# Side-chain substitutions in a minibinder against a Roadblock/LAMTOR2 domain

The target was a Roadblock/LAMTOR2 domain-containing protein from Persephonella.

Target sequence: MNRNELNEILDKPIKHAEAIFVYEGGIPTAYKFAPYIPDNPDTFFMYVSQIDRIYQHLKNISFNKLYHHKVRVGNKEMYMFVYRITDDVYVFVFSDSLDIELGPILFKQVIKPIINHFK

Starting binder: MKKYSKEEKKYYKNEKEFLKRKTKKMSKYLFRKNGVSEKAAEEFFKELKKEIDKNAHKLKTIQEIFEFLLKMRELILEEIKKLQ

Here is the predicted structure of the unmutated complex.
Amino acid sequence: MNRNELNEILDKPIKHAEAIFVYEGGIPTAYKFAPYIPDNPDTFFMYVSQIDRIYQHLKNISFNKLYHHKVRVGNKEMYMFVYRITDDVYVFVFSDSLDIELGPILFKQVIKPIINHFK
Amino acid sequence: MKKYSKEEKKYYKNEKEFLKRKTKKMSKYLFRKNGVSEKAAEEFFKELKKEIDKNAHKLKTIQEIFEFLLKMRELILEEIKKLQ
Repeated sequence: MNRNELNEILDKPIKHAEAIFVYEGGIPTAYKFAPYIPDNPDTFFMYVSQIDRIYQHLKNISFNKLYHHKVRVGNKEMYMFVYRITDDVYVFVFSDSLDIELGPILFKQVIKPIINHFK
Repeated sequence: MKKYSKEEKKYYKNEKEFLKRKTKKMSKYLFRKNGVSEKAAEEFFKELKKEIDKNAHKLKTIQEIFEFLLKMRELILEEIKKLQ
């Protein structure tokens, strides 16, 4: 995998998202957090635990469709948007608010470039 | 114990348990995908647990946690190569 290209995609400033994760084979292989997110291990666990709770069911979702899950991280509700790129590759984007209309925005700005990296 | 409050001790314990659970799932997946027995994965996981127990308390940032998980992945892949 060309990690430099993926890192460049993720280095861009995050708008509308608190956290972005790329999973390959059930493990996070890339991530990005918004600058206001506390830099401690508990933060990482809180987001990844939301992913892990539903991961086993994601093998049943369609390609080419953006899914969303309402989640609570700390005291804040948000959407976790999920996109299945391949059998083993998924992108998770945690929005910065509980606003479903962020889905199309985050897809265009974040998820689409990541899809293109893997194709 | 002056370094860690009750809440910080709970946080630390959750980190170690999380790393063990995640590393175990990753190990089982990678061993299975490469055609190496799950029994071998369980034996090697005993070594991975030792590494987690030794180092988990040193991980203070998101980057350090992420890099540790990637290190665990590399150790798993190295062991798989030895067994193939």

All structures and binding outcomes here were predicted, and none was measured.

## 1. K60I

The binder was modified through K60I, and its predicted affinity held about steady. Lys60, in a binder loop, only grazed target Asp39, Asn40 and Pro41, and isoleucine likewise brushed the latter two. The starting design remained the template, the best design so far and the basis for the next variant.

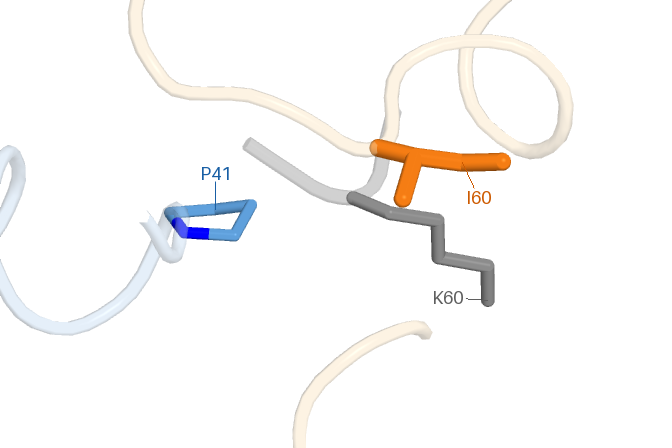
K60I beside target Pro41, with the old side chain gray, the new one orange and the target blue. In every panel, a dashed line is a polar contact in that particular model; only those that persist from model to model count as bonds in the text.

## 2. F66I

With F66I in place, the binder was predicted to outbind the template by far. In binder helix 4, Phe66 had rested against target Pro28, Thr29, Ala30 and Tyr31. Isoleucine kept Thr29 and Tyr31, the pose shifted, and binder Leu69 reached target Ile27. The smaller hydrophobic group may have let the helix settle better. F66I was carried forward.

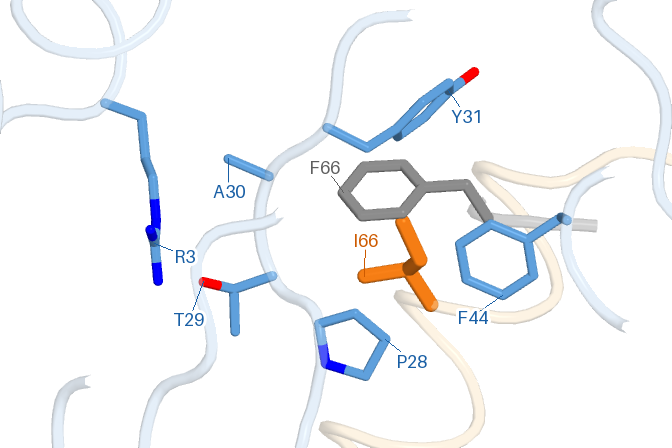
F66I with target Pro28, Thr29, Ala30, Tyr31 and Phe44.

## 3. K25L

The K25L variant's modelled binding surpassed the template's. Neither residue at this helix 2 position touched the target consistently, although binder Lys22 gained packing against target Val48. The contacts left the benefit largely unexplained; leucine may have steadied the helix. K25L joined the template.

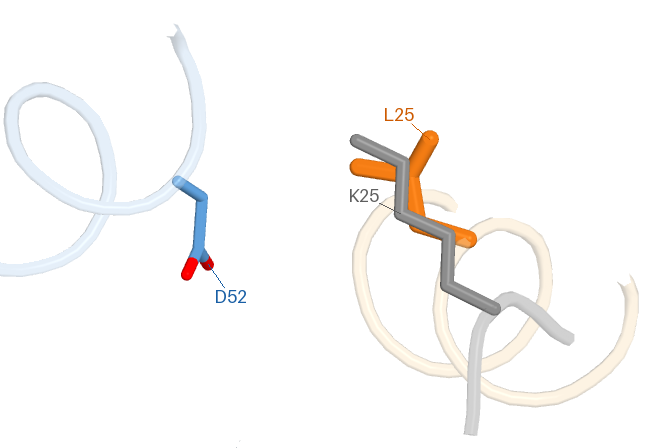
K25L near target Asp52.

## 4. T61W

The T61W variant was predicted to engage the target far less strongly than the template did. Binder Thr61, in a loop, had only skimmed target Pro41. The variant could not be placed reliably, so its contacts were unknown. A bulky indole may have been hard to accommodate just ahead of helix 4.

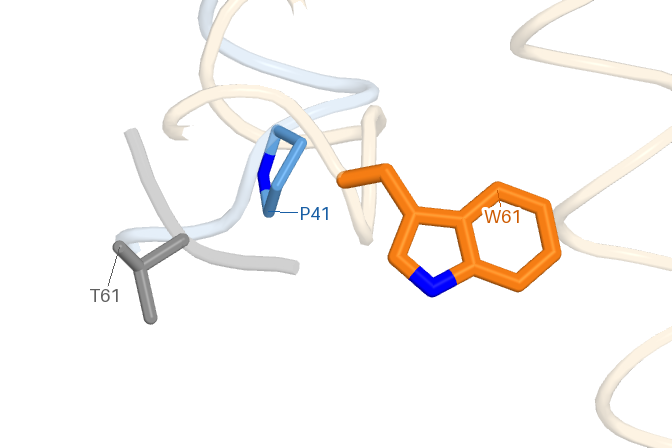
T61W near target Pro41, with the variant laid onto the template's pose.

## 5. I66T

Here I66T sharply lowered computed binding. In the template, binder Ile66 lay against target Tyr31 and Phe44, whereas threonine retained only Phe44. The pose moved, and binder Tyr11 and Glu15 both left target Phe45. Threonine branches like isoleucine, but its smaller size and polar hydroxyl probably suited this aromatic patch poorly.

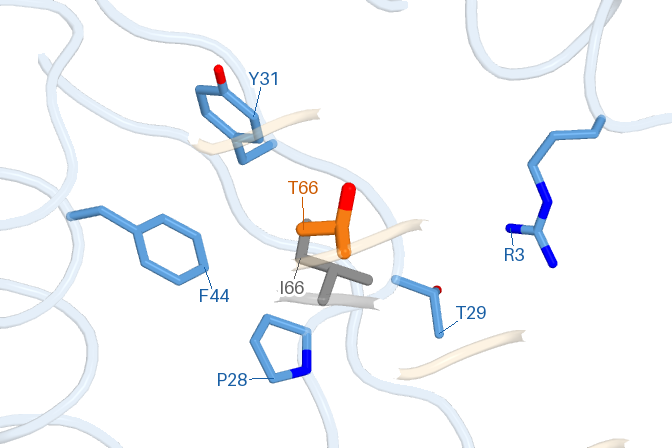
I66T with target Thr29, Tyr31 and Phe44.

## 6. L70F

The prediction for L70F placed it below the template. Leu70, in binder helix 4, touched target Ile27, and phenylalanine kept that contact while adding Thr29. Broader contact thus brought no benefit, perhaps because the rigid ring fitted less comfortably than leucine.

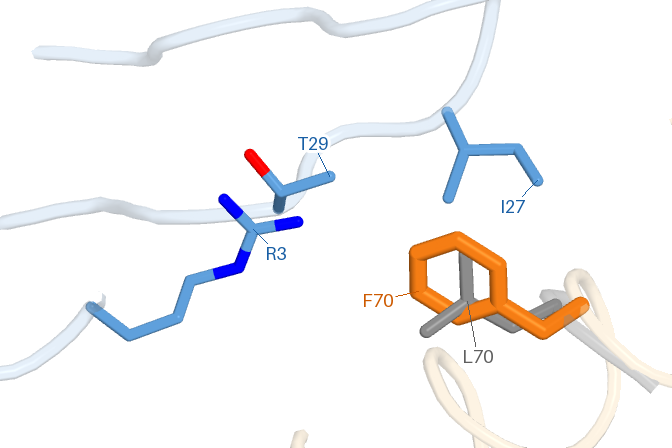
L70F with target Arg3, Ile27 and Thr29.

## 7. I62S

The binder was altered through I62S, and its predicted affinity fell steeply. Ile62, at the start of binder helix 4, had nestled among target Tyr31, Asp39, Asn40, Pro41 and Phe44. Serine still touched both aromatic residues and formed hydrogen bonds to Asp39, but lost Asn40 and Pro41. Those bonds apparently could not replace the burial of a larger nonpolar side chain.

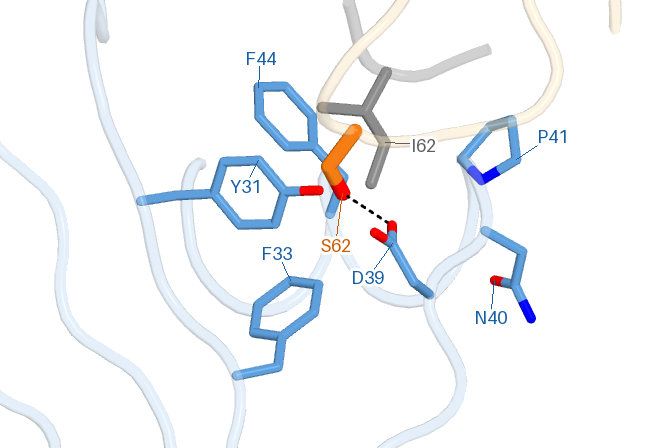
I62S with target Tyr31, Asp39, Asn40, Pro41 and Phe44.

## 8. Y11A

With Y11A in place, the modelled binder fell far short of the template. Tyr11, in binder helix 1, had covered target Pro41 and Phe45, while alanine merely grazed Asp42. Binder Leu70 and Arg73 also lost target Ile27. Removing the ring plausibly left a hydrophobic patch uncovered.

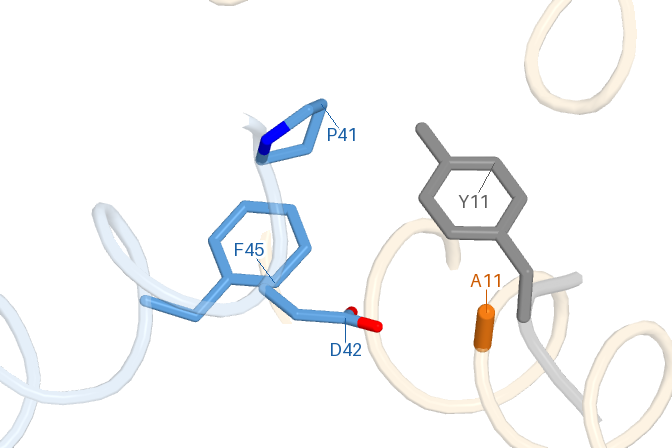
Y11A with target Pro41, Asp42 and Phe45.

## 9. K22R

The K22R variant's predicted binding lagged far behind the template's. Lys22, in binder helix 2, formed a salt bridge with target Asp52, donated a hydrogen bond to the Gly26 backbone and touched Val48. Arginine preserved both polar links but leaned on target Tyr55 instead. The pose shifted, separating binder Lys33 from target Asp88 and binder Arg73 from target Glu24 and Ile27. Positive charge alone seemed insufficient without lysine's shape.

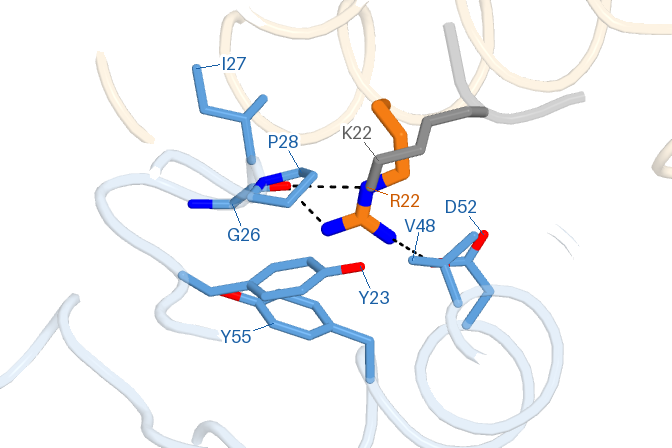
K22R with target Gly26, Val48, Asp52 and Tyr55.

## 10. L70N

The L70N variant engaged the target far less strongly in the model than the template did. Binder Leu70 had packed against target Ile27, which asparagine scarcely reached, and binder Arg73 lost that residue too. Together with L70F, this suggested a preference for a medium-sized aliphatic group, with polarity costlier than extra bulk.

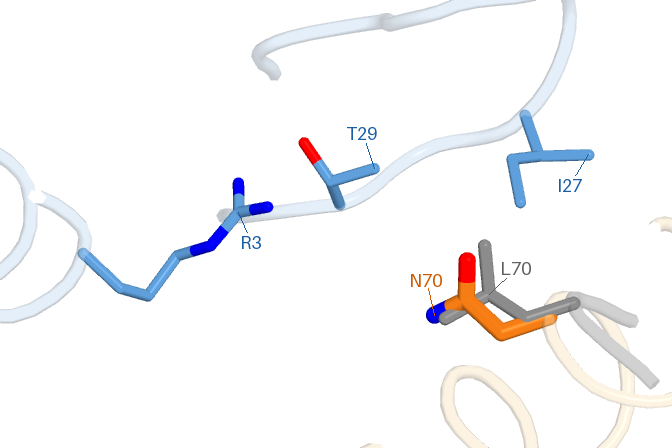
L70N with target Arg3, Ile27 and Thr29.

## 11. K22Y

Here K22Y greatly reduced predicted binding. Tyrosine kept the hydrogen bond to the target's Gly26 backbone, added another to Tyr23 and spread across Ile27 and Pro28. Being neutral, however, it gave up the salt bridge to target Asp52. Given the arginine result, the site probably favored a side chain that was both cationic and slender.

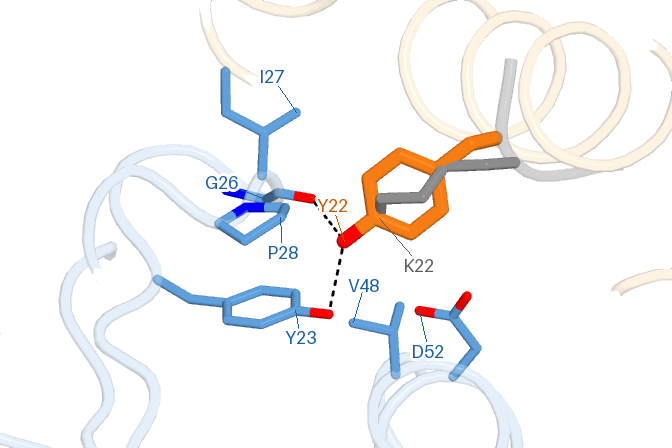
K22Y with target Tyr23, Gly26, Ile27, Pro28 and Asp52.

## 12. I65V

Computation placed I65V below the template. Ile65, in binder helix 4, spanned target Pro41 and Phe45, but valine touched only Phe45. Binder Tyr11 also slipped off that ring. Valine, shorter by a carbon, seemed too small to fill the space.

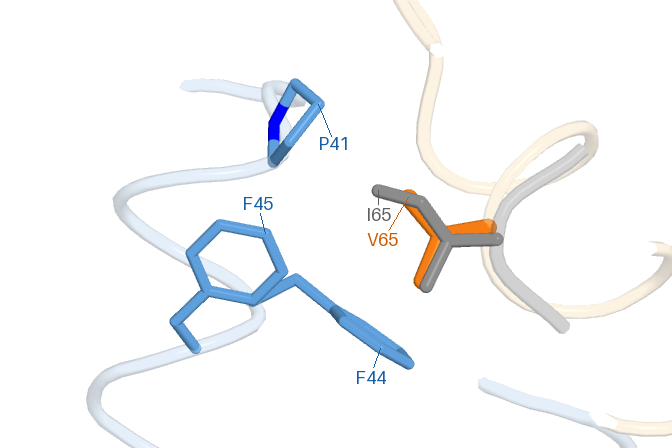
I65V with target Pro41, Phe44 and Phe45.

## 13. Y11F

The binder was changed through Y11F, and its expected affinity stayed about level. Phenylalanine retained target Pro41, though not Phe45. Set beside Y11A, this implied that the ring mattered more than the hydroxyl in this pose. The template kept Tyr11.

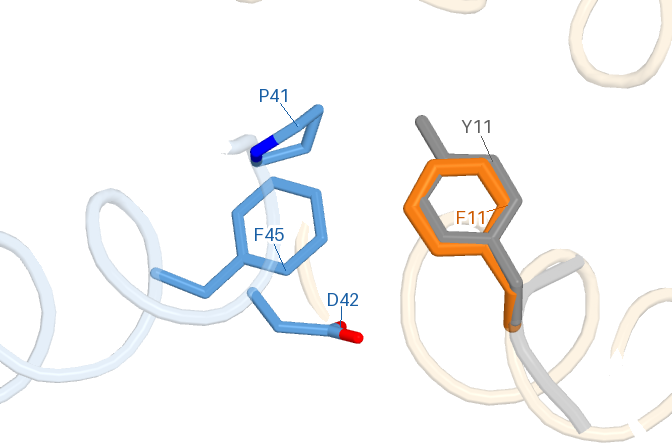
Y11F with target Pro41, Asp42 and Phe45.

## 14. M26N

With M26N in place, the binder was predicted to outbind the template. Met26, in binder helix 2, had touched target Ile27. Asparagine kept that contact and added a hydrogen bond to the backbone of target Gly25, suggesting that a short amide suited this glycine-containing loop.

The pose also shifted. Binder Tyr11 left target Pro41 and Phe45 for the Asp52 backbone, while binder Tyr4 and Glu8 met target Phe45 and Met46, respectively. The gain therefore could not be assigned to the asparagine's bond alone. M26N was carried forward.

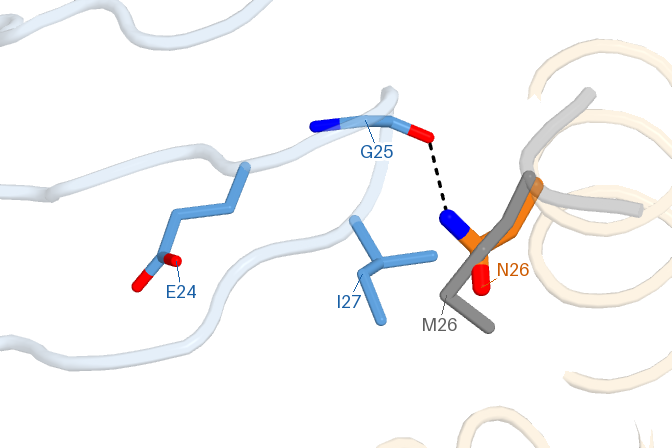
M26N with target Glu24, Gly25 and Ile27, the old binder laid onto the new pose.

## 15. Y12N

The Y12N variant's computed binding roughly paralleled the template's. Tyr12, in a binder loop, had packed against target Asp52 and formed a hydrogen bond with it; asparagine made no lasting contact. The recently acquired contacts of binder Tyr4, Glu8 and Tyr11 vanished as Tyr11 returned to target Pro41. This segment apparently had alternative placements of similar value. The template kept Tyr12.

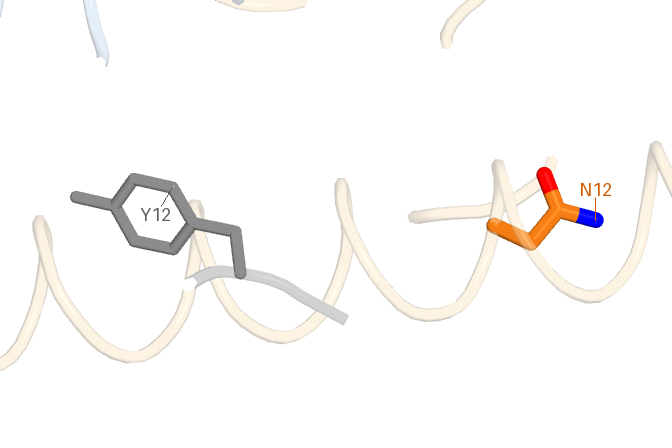
Y12N, with the old binder laid onto the new pose and no target residue close enough to draw.

## 16. F18L

The F18L variant was predicted to engage the target much less strongly than the template did. Phe18, in binder helix 2, had contacted target Pro28, Phe44, Phe45 and Val48. Leucine held only Phe45, and the binder shifted. The broad aromatic ring probably bridged this hydrophobic surface in a way leucine could not.

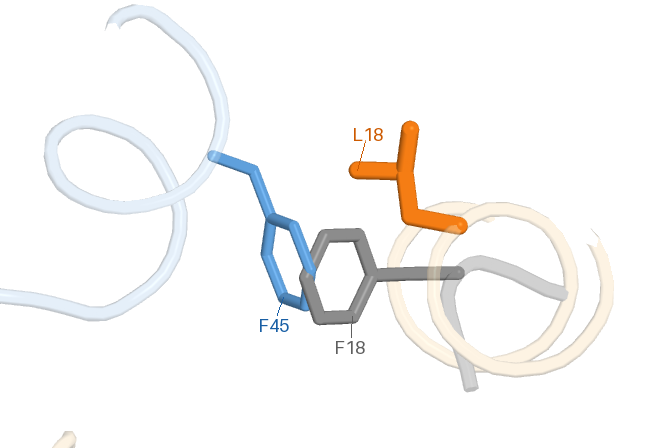
F18L with target Phe45, the old binder laid onto the new pose.

## 17. I66V

Here I66V lowered predicted binding. Valine kept binder Ile66's contacts with target Thr29 and Tyr31 and added Phe44, so local packing did not explain the decline. Binder Tyr4, Glu8 and Tyr11 lost contacts, but the same losses had been tolerated with Y12N. Isoleucine seemed to offer the best balance of size and hydrophobicity among the residues tried here.

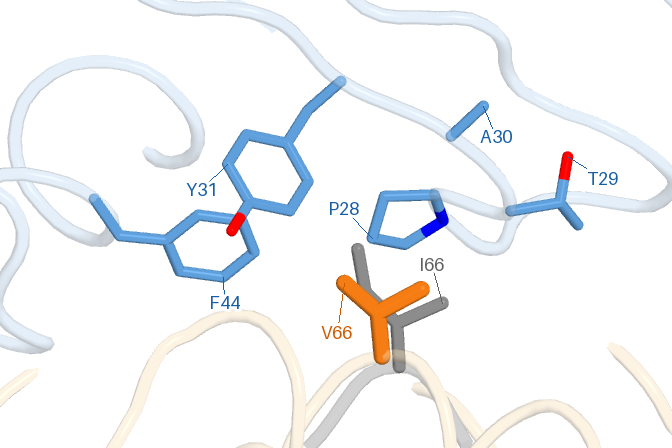
I66V with target Thr29, Tyr31 and Phe44.

## The resulting design

The best design combined K25L/M26N/F66I and was predicted to bind far better than the start, with a confidently modelled interface.

Final sequence: MKKYSKEEKKYYKNEKEFLKRKTKLNSKYLFRKNGVSEKAAEEFFKELKKEIDKNAHKLKTIQEIIEFLLKMRELILEEIKKLQ

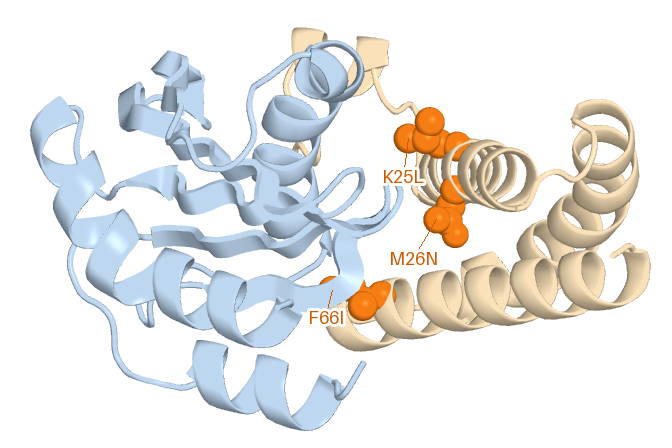
The final complex, with the target pale blue, the binder pale orange and side chains differing from the start as orange spheres.

## What the target favored

The predictions favored a hydrophobic face on binder helices 2 and 4, set against target Ile27 to Tyr31 and the helix bearing Pro41, Phe44 and Phe45. That face did best with phenylalanine at 18, isoleucine at 62, 65 and 66, and leucine at 70. Alongside it, the models preferred binder Lys22 linking target Asp52 and Gly26, binder Asn26 at the target's Gly25 backbone, and leucine over lysine at binder position 25. Either tyrosine or phenylalanine served at binder position 11, while positions 12 and 60 tolerated the substitutions tried.

The predictions argued against polar residues at binder positions 62, 66 and 70, against trimming the preferred side chains at 11, 18, 65 and 66, and against bulkier ones at 22, 61, 66 and 70. Close fit appeared to count for more than added contacts or conserved charge.